# A minibinder against a Myxococcota PilZ domain-containing protein

The surface this binder covers is built around one helix of the target, a PilZ domain-containing protein from Myxococcota. The helix presents several alanines, a glycine and a tryptophan, and is bordered by strands and loops bearing aromatic and charged side chains. The binder has 64 residues and three helices. All structures and binding effects described here are computed, and none has been measured.

Target sequence: MSEEQSRPGAERRQQERFELVVQVGLTHDRQSETLTVINISAGGVLLRNDRNVEFETGELIRIQFDVPELAPKFLIEAKVIRVVAPTTKAALLAAMWKSRDAEAGAALAQLLWTLSTRR

Starting binder: MTEAEEFLELLKVLKRDAKAAGISDEGFFEQAYYAVRWFAGSEEAAREFKRKNKEAMFKFYEQQ

This is the structural model for those sequences.
Amino acid sequence: MSEEQSRPGAERRQQERFELVVQVGLTHDRQSETLTVINISAGGVLLRNDRNVEFETGELIRIQFDVPELAPKFLIEAKVIRVVAPTTKAALLAAMWKSRDAEAGAALAQLLWTLSTRR
Amino acid sequence: MTEAEEFLELLKVLKRDAKAAGISDEGFFEQAYYAVRWFAGSEEAAREFKRKNKEAMFKFYEQQ
């Protein structure tokens, strides 16, 4: 039988997501919006759509992260992969990273590392 | 620019930022795990990328 079931790190290997509750600037169809991050990973981000702005799956968005306590600020492009309609709350927006920009990638890596060490 | 060259540029920027933040070499290597995960898109792809590009990554480290 396997001993892997007792190792905490094994359950997180696929896609580790970190809770992060911050506001970010988002550019969408030449408009700037402010949304709230719920969690973040190396693959993408989950946002709360506090402004009830209409998004479509497949849409490209640009997100400005400015959390100086945790990492250098960065602007990163993402693709909307899922829009969750609200029942009584703000909608949720899931997006995957599409940028290959080194500045954005480095800052994101530092952000994720910082979050991993705060837990 | 090749994929390996793109990743080496990522590591160069990451090292610059880590140094500016006063992060130890150990911290930098831990951060590089997240950079590889982001760049490669998955744990499996990240391991494969690191294996294939080991010499290029070593050269990058020598330049820093």

Each step edits the binder and is compared with the current lead, the best design up to that point.

## Along the target helix

Step 1 introduces G27W, A35F and W38I, and predicted affinity falls sharply. No reliable complex emerges. In the lead, binder Trp38 lies against target Trp97, Ser99, Arg100, Gly105 and Leu108, while binder Gly27 and Ala35 just reach target Trp113 and Ala109. Shrinking the tryptophan could leave a gap, and the new rings could crowd the helix, but these effects cannot be separated.

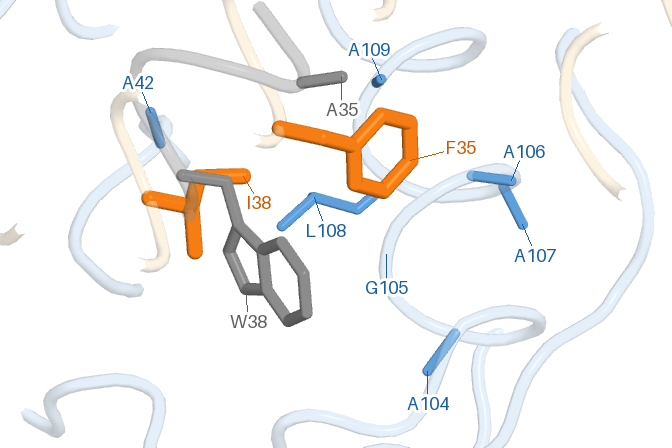
W38I and A35F near target Gly105, Leu108 and Ala109, overlaid on the earlier pose, with old side chains gray, new ones orange and target residues blue. Only one of the repeated predictions is pictured each time, with dashes for its possible hydrogen bonds; the text counts only contacts that most of the models share.

With V13Y and Y34A in step 2, the binder's computed affinity drops steeply, and its placement becomes uncertain. Binder Val13 had rested on target Ala102, Glu103 and Ala106. Binder Tyr34 had spanned target Phe18, Ala109, Leu112, Trp113 and Ser116, hydrogen bonding to the serine. Alanine cannot cover that area, although bulk at position 13 may also contribute.

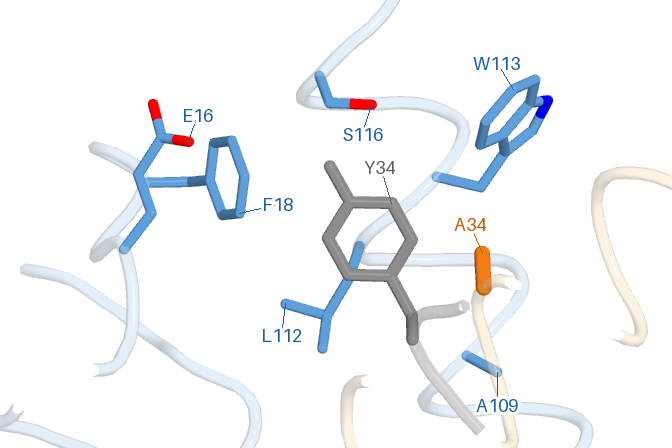
Y34A beside target Phe18, Ala109, Leu112, Trp113 and Ser116.

With D17N and A45I in step 3, the modelled complex seems much more tightly bound. Binder Asp17 had touched target Pro72 while sitting near the like charge of target Glu103. Asparagine keeps the size, drops the charge and brushes target Pro72, Ala106, Ala107 and Gln110. Relief of repulsion is a plausible cause, though binder Ile45, away from the target in helix 3, may help indirectly. Both edits are carried forward.

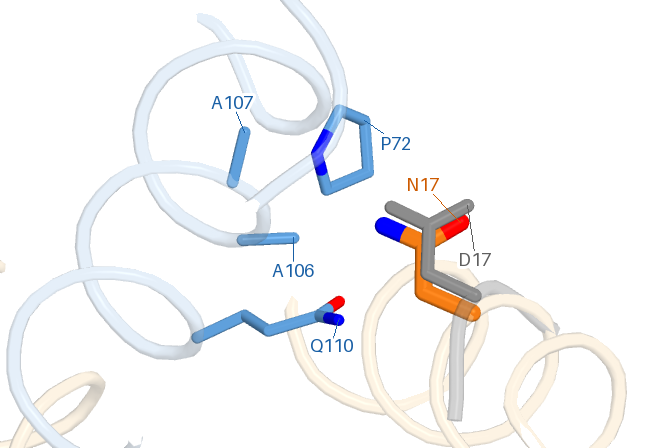
D17N with target Pro72, Ala106, Ala107 and Gln110.

## The charged rim

Step 4 tests E6Y, R16E and A35S on the target: a large predicted impairment. The variant finds no dependable position. The edits remove the partners in the salt bridges from binder Glu6 to target Arg100 and from binder Arg16 to target Glu103, and put a hydroxyl near target Ala109. Weaker charge pairing may matter, but no edit is isolated.

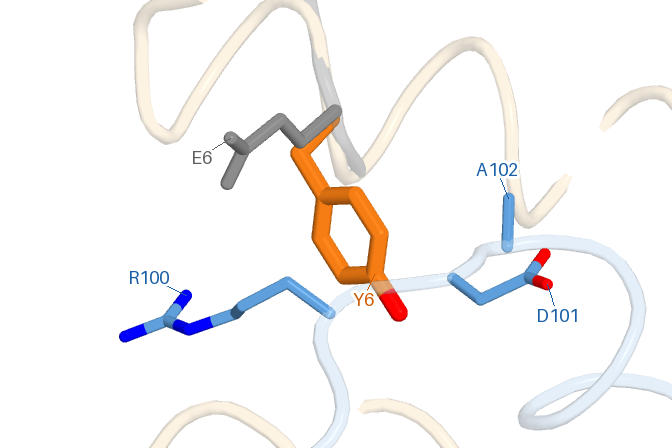
E6Y near target Arg100, Asp101 and Ala102.

In terms of predicted binding, step 5, V13R with R47H, is a setback from the current lead. Binder Arg13 gains a salt bridge to target Glu103 and touches Ala102, but loses valine's contact with Ala106. Binder His47 meets target Arg12, where the arginine had grazed Gln15. The new ion pair does not secure a gain, perhaps because compact valine suits the alanine surface better.

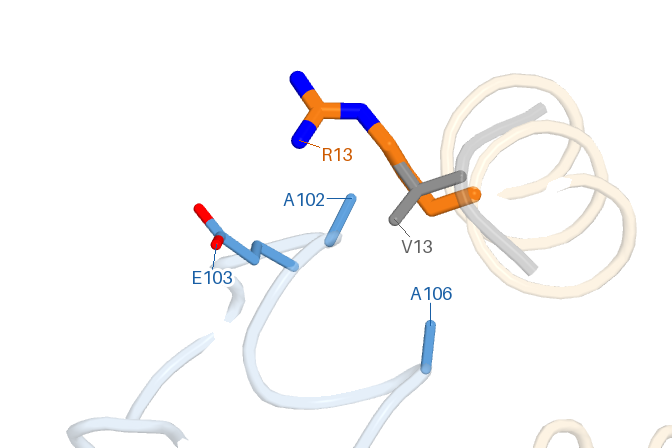
V13R against target Ala102, Glu103 and Ala106.

Step 6 modifies the binder through Y33A, E43K and R47P, and its expected affinity holds roughly steady. All three original side chains had skimmed target Gln15, and their replacements keep no lasting contact. The binder shifts, and its Arg37 leaves target Ala42. These glancing contacts appear dispensable, but the lead is unchanged.

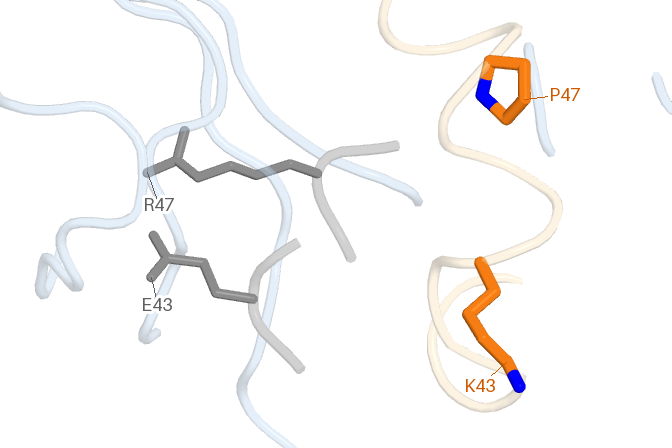
E43K and R47P, with the old binder overlaid on the new pose and no target residue near enough to draw.

## Helix 2 and its neighbours across the target face

With E30L in step 7, predicted affinity falls. Binder Glu30 had hydrogen bonded to target Trp113, which leucine cannot do, and the leucine hardly reaches the ring. Binder Arg37 also trades contact with target Ala42 for a hydrogen bond to Gln15. This isolated edit suggests that position 30 prefers a polar group.

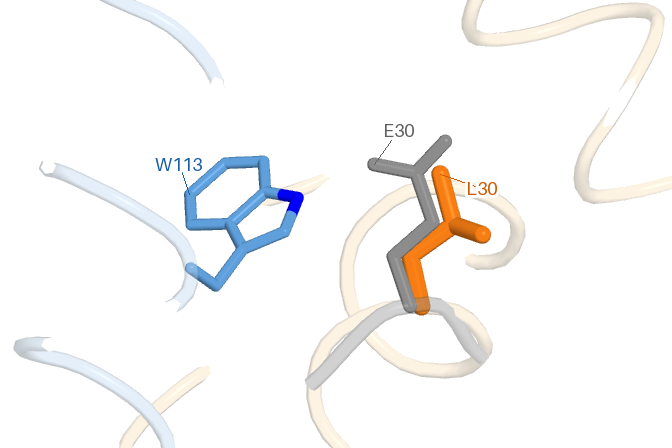
E30L next to target Trp113.

With A21D, A35Y and W38F in step 8, the complex seems far more loosely bound in the model, with no trustworthy arrangement. Binder position 21 brings a charge near target Gln110, position 35 brings a ring near Ala109, and position 38 offers less surface to the patch around Trp97. As in step 1, enlarging binder residue 35 and shrinking 38 go together, so either could be responsible.

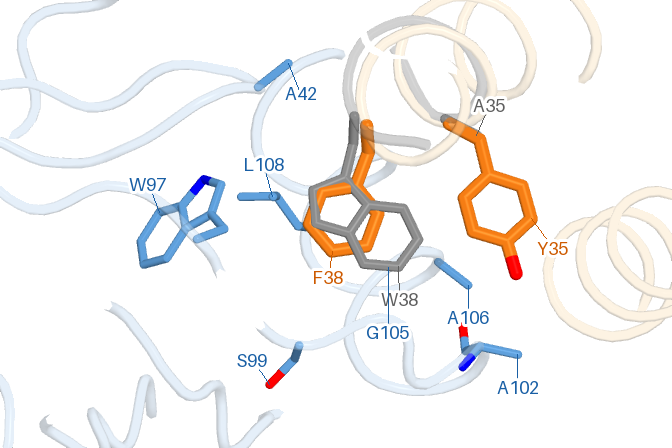
W38F and A35Y around target Trp97, Gly105, Ala106 and Leu108.

Step 9 tries N17L and Q31R on the target: a severe impairment is predicted. Binder Leu17 rests on target Pro72 and Ala106. Binder Arg31 keeps glutamine's contacts with target Gln110 and Trp113 and adds a hydrogen bond to Gln110. However, binder Ile23 comes away from target Trp113, so the new side chains may be disturbing the fit nearby.

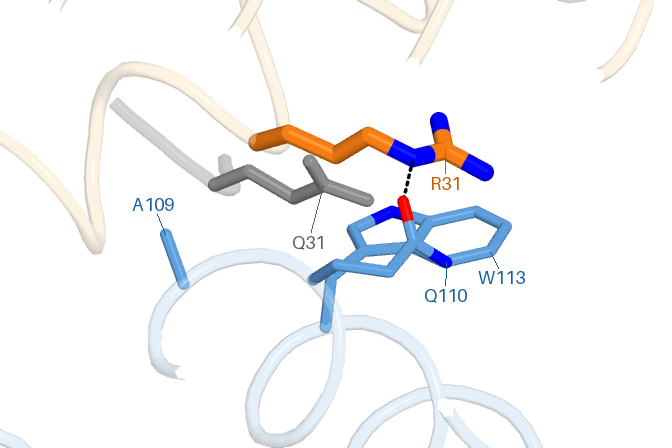
Q31R beside target Ala109, Gln110 and Trp113.

For computed binding, step 10, combining L14A, R16F and R47K, is a long way behind the current lead. The binder has no credible placement. Its Leu14 had covered target Ala106, its Arg16 had paired with Glu103, and its Arg47 had only brushed Gln15. Losing leucine's bulk could weaken both the interface and the binder's own helical packing, though this remains an inference.

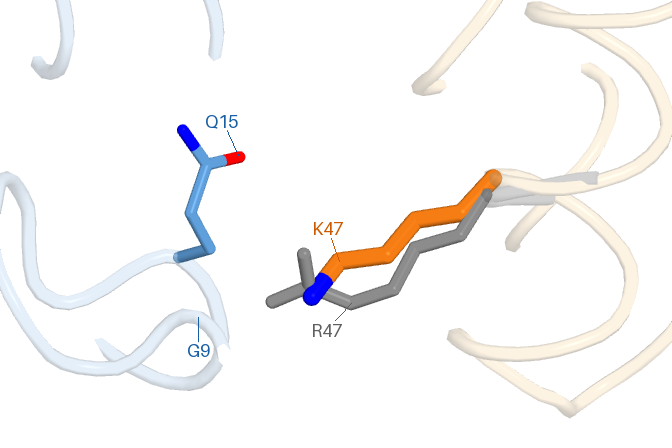
R47K near target Gly9 and Gln15, superimposed on the earlier pose.

Step 11 changes the binder through Q31A alone, and predicted affinity rises. Binder Ala31 still touches target Trp113 but gives up Gln110, and binder Arg37 loses contact with target Ala42. Alanine favors helices and may let helix 2 sit against the tryptophan without having to accommodate a flexible polar side chain. Q31A joins the lead.

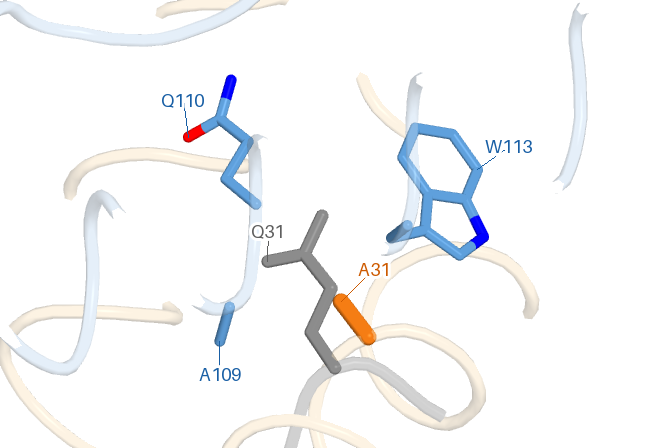
Q31A with target Ala109, Gln110 and Trp113.

With N17F and A31Q in step 12, expected affinity falls a long way. Binder Phe17 extends from target Pro72 to Ala106 and Ala107, and binder Gln31 regains target Gln110. Meanwhile, binder Ile23 leaves target Gln110 and binder Glu30 loses its hydrogen bond to Trp113. Undoing Q31A probably explains part of the loss, and a ring at position 17 may add crowding.

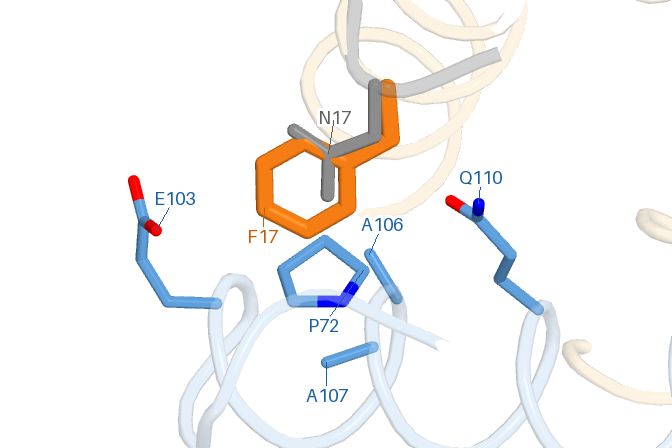
N17F among target Pro72, Glu103, Ala106, Ala107 and Gln110.

With E30L and E44D in step 13, the predicted complex seems much looser. Binder Leu30 again replaces a hydrogen bond to target Trp113 with a faint touch. Binder residue 44 stays off the target in both forms. The direction agrees with step 7, but the contacts do not explain the larger loss.

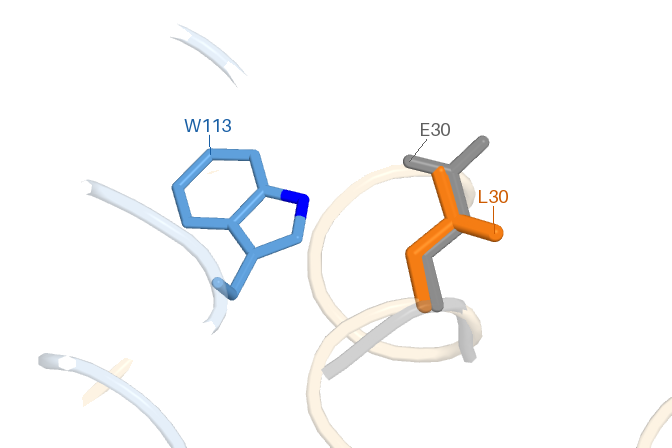
E30L alongside target Trp113.

## The target's N-terminal loop and the binder's outer positions

Step 14 puts Y34K, E44T and R47I to the target: a major computed impairment, with no reliable binding mode. In the lead, binder Tyr34 hydrogen bonds to target Glu16 and covers Phe18, Ala109, Leu112, Trp113 and Ser116. Binder residues 44 and 47 have no stable contacts. The likeliest cause is therefore the exchange of a broad ring for a charged chain on a mostly nonpolar patch.

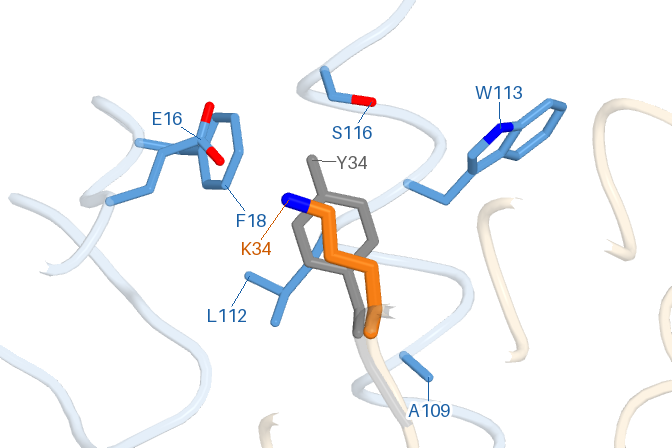
Y34K, overlaid on the earlier pose, with target Glu16, Phe18, Leu112 and Trp113.

In terms of modelled binding, Y33L in step 15 is far behind the current lead. The binder's position can no longer be assigned with confidence, although its Tyr33 had only grazed target Glu16. The contacts do not explain this. Alanine was tolerated here in step 6, alongside other edits and in an earlier lead, so a strict need for the ring is not established.

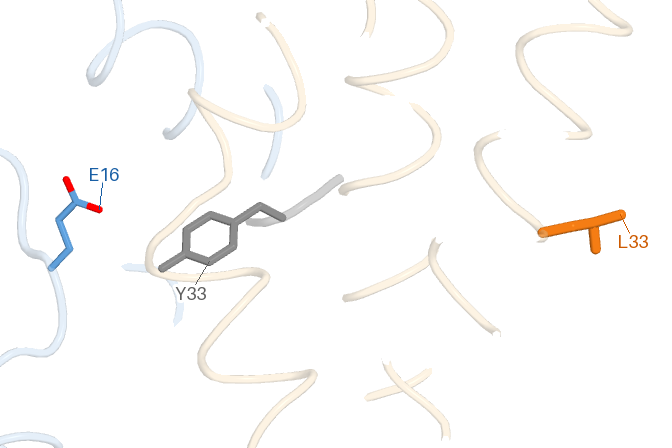
Y33L near target Glu16, shown on the earlier pose.

Step 16 alters the binder through R37L and R47E, and its predicted affinity increases. Binder residue 37 gives up a salt bridge to target Glu16 and, as leucine, settles against Gln15 and Ala42. Binder Trp38 now reaches target Ala42 too. This extended nonpolar contact may outweigh an exposed ion pair, although binder Glu47, with no persistent contact, could contribute. Both edits are kept.

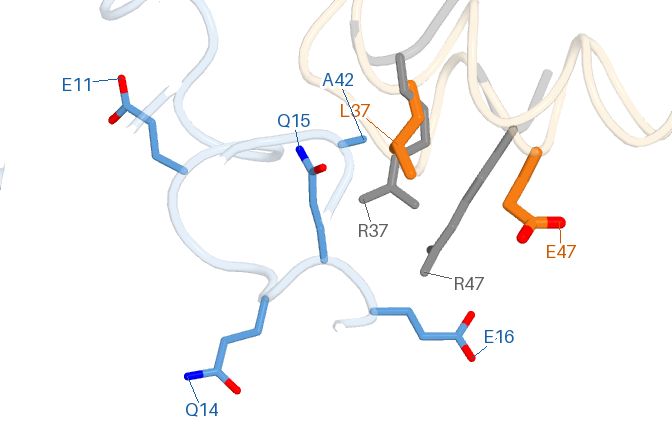
R37L and R47E with target Glu11, Gln14, Gln15, Glu16 and Ala42.

With D25R, A40T and K54R in step 17, computed affinity rises. None of these binder positions, in helices 2 and 3, holds a contact with the target before or after, and binder Glu30 loses its hydrogen bond to target Trp113. The interface offers no explanation, and an effect on the binder's fold or overall charge is only a possibility. All three edits enter the lead.

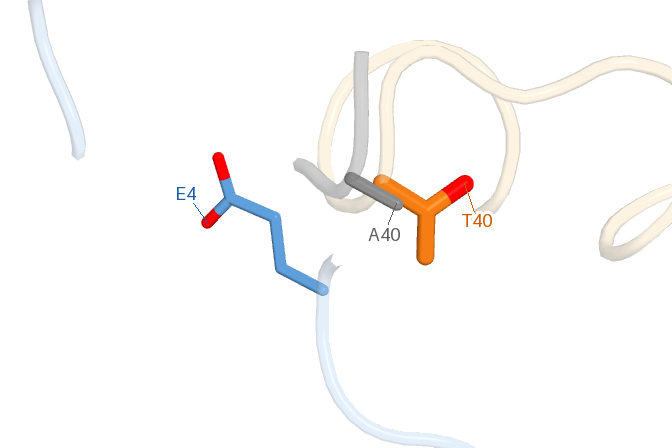
A40T and target Glu4.

## Polar side chains beside the target helix

With R16E and E30D in step 18, the complex seems about as tightly bound in the prediction, and the lead stands. Binder residue 16 loses its salt bridge to target Glu103, while binder Asp30 skims Trp113 as glutamate did. Binder Phe39 gains a backbone hydrogen bond to target Arg100, which may compensate. The salt bridge looks optional here, cautioning against blaming position 16 alone in steps 4 and 10.

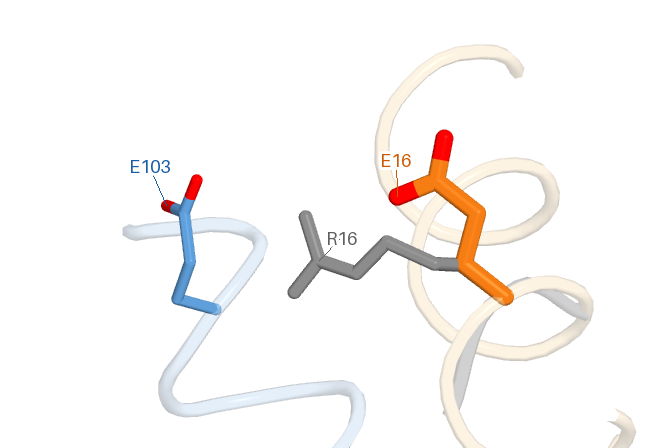
R16E opposite target Glu103.

Step 19 tests E30Q on the target: a probable wash in predicted binding. Binder Gln30 lies more fully against target Trp113 than glutamate does, without a clear benefit, so the edit is not kept. Position 30 appears to need polarity more than negative charge, although leucine was tried only in earlier leads.

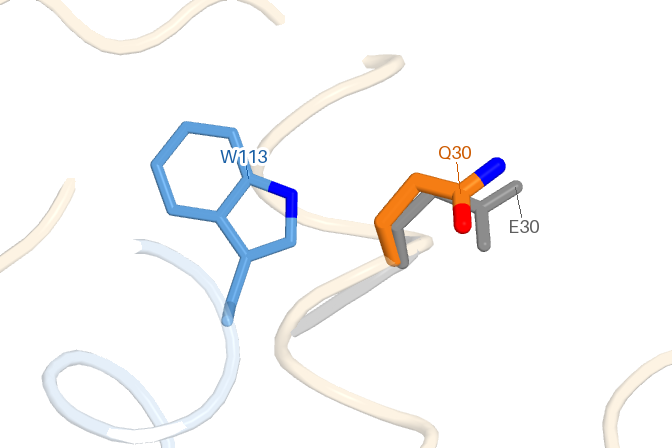
E30Q against target Trp113.

## What this target wants from a binder

The best design is the lead from step 17, carrying D17N, D25R, Q31A, R37L, A40T, A45I, R47E and K54R. Its interface is modelled with confidence, and its predicted binding is far better than the starting design's.

Final binder: MTEAEEFLELLKVLKRNAKAAGISREGFFEAAYYAVLWFTGSEEIAEEFKRKNREAMFKFYEQQ

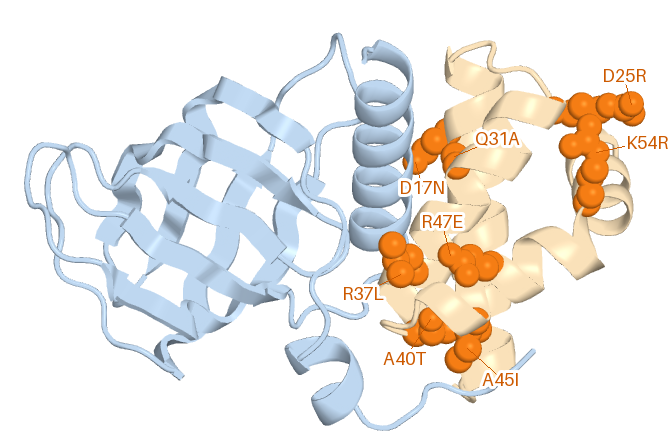
The final complex, with the target pale blue, the binder pale orange and side chains that differ from the start as orange spheres.

The predictions favor large aromatics at the ends of the target helix: binder Tyr34 over target Phe18, Ala109, Leu112 and Trp113, and binder Trp38 against target Trp97, Gly105 and Leu108. Every replacement fared badly, though always alongside other edits. Binder Leu10, Val13 and Leu14 supply aliphatic cover around target Ala106, and binder Leu37 extends the interface to target Ala42.

Near target Trp113, the favored arrangement is Ile23 in the binder's loop, alanine at 31 and a polar residue at 30. Binder position 17 appears to suit a small neutral amide, given target Glu103 nearby. The salt bridges from binder Glu6 to target Arg100 and from binder Arg16 to target Glu103 persist, though the latter seems replaceable.

The predictions argue against leucine at binder positions 30 and 33 and, less directly, against rings at 35 and large hydrophobic groups at 17. An added salt bridge or hydrogen bond is no assurance of better predicted binding on this surface, where close nonpolar fit appears to matter more.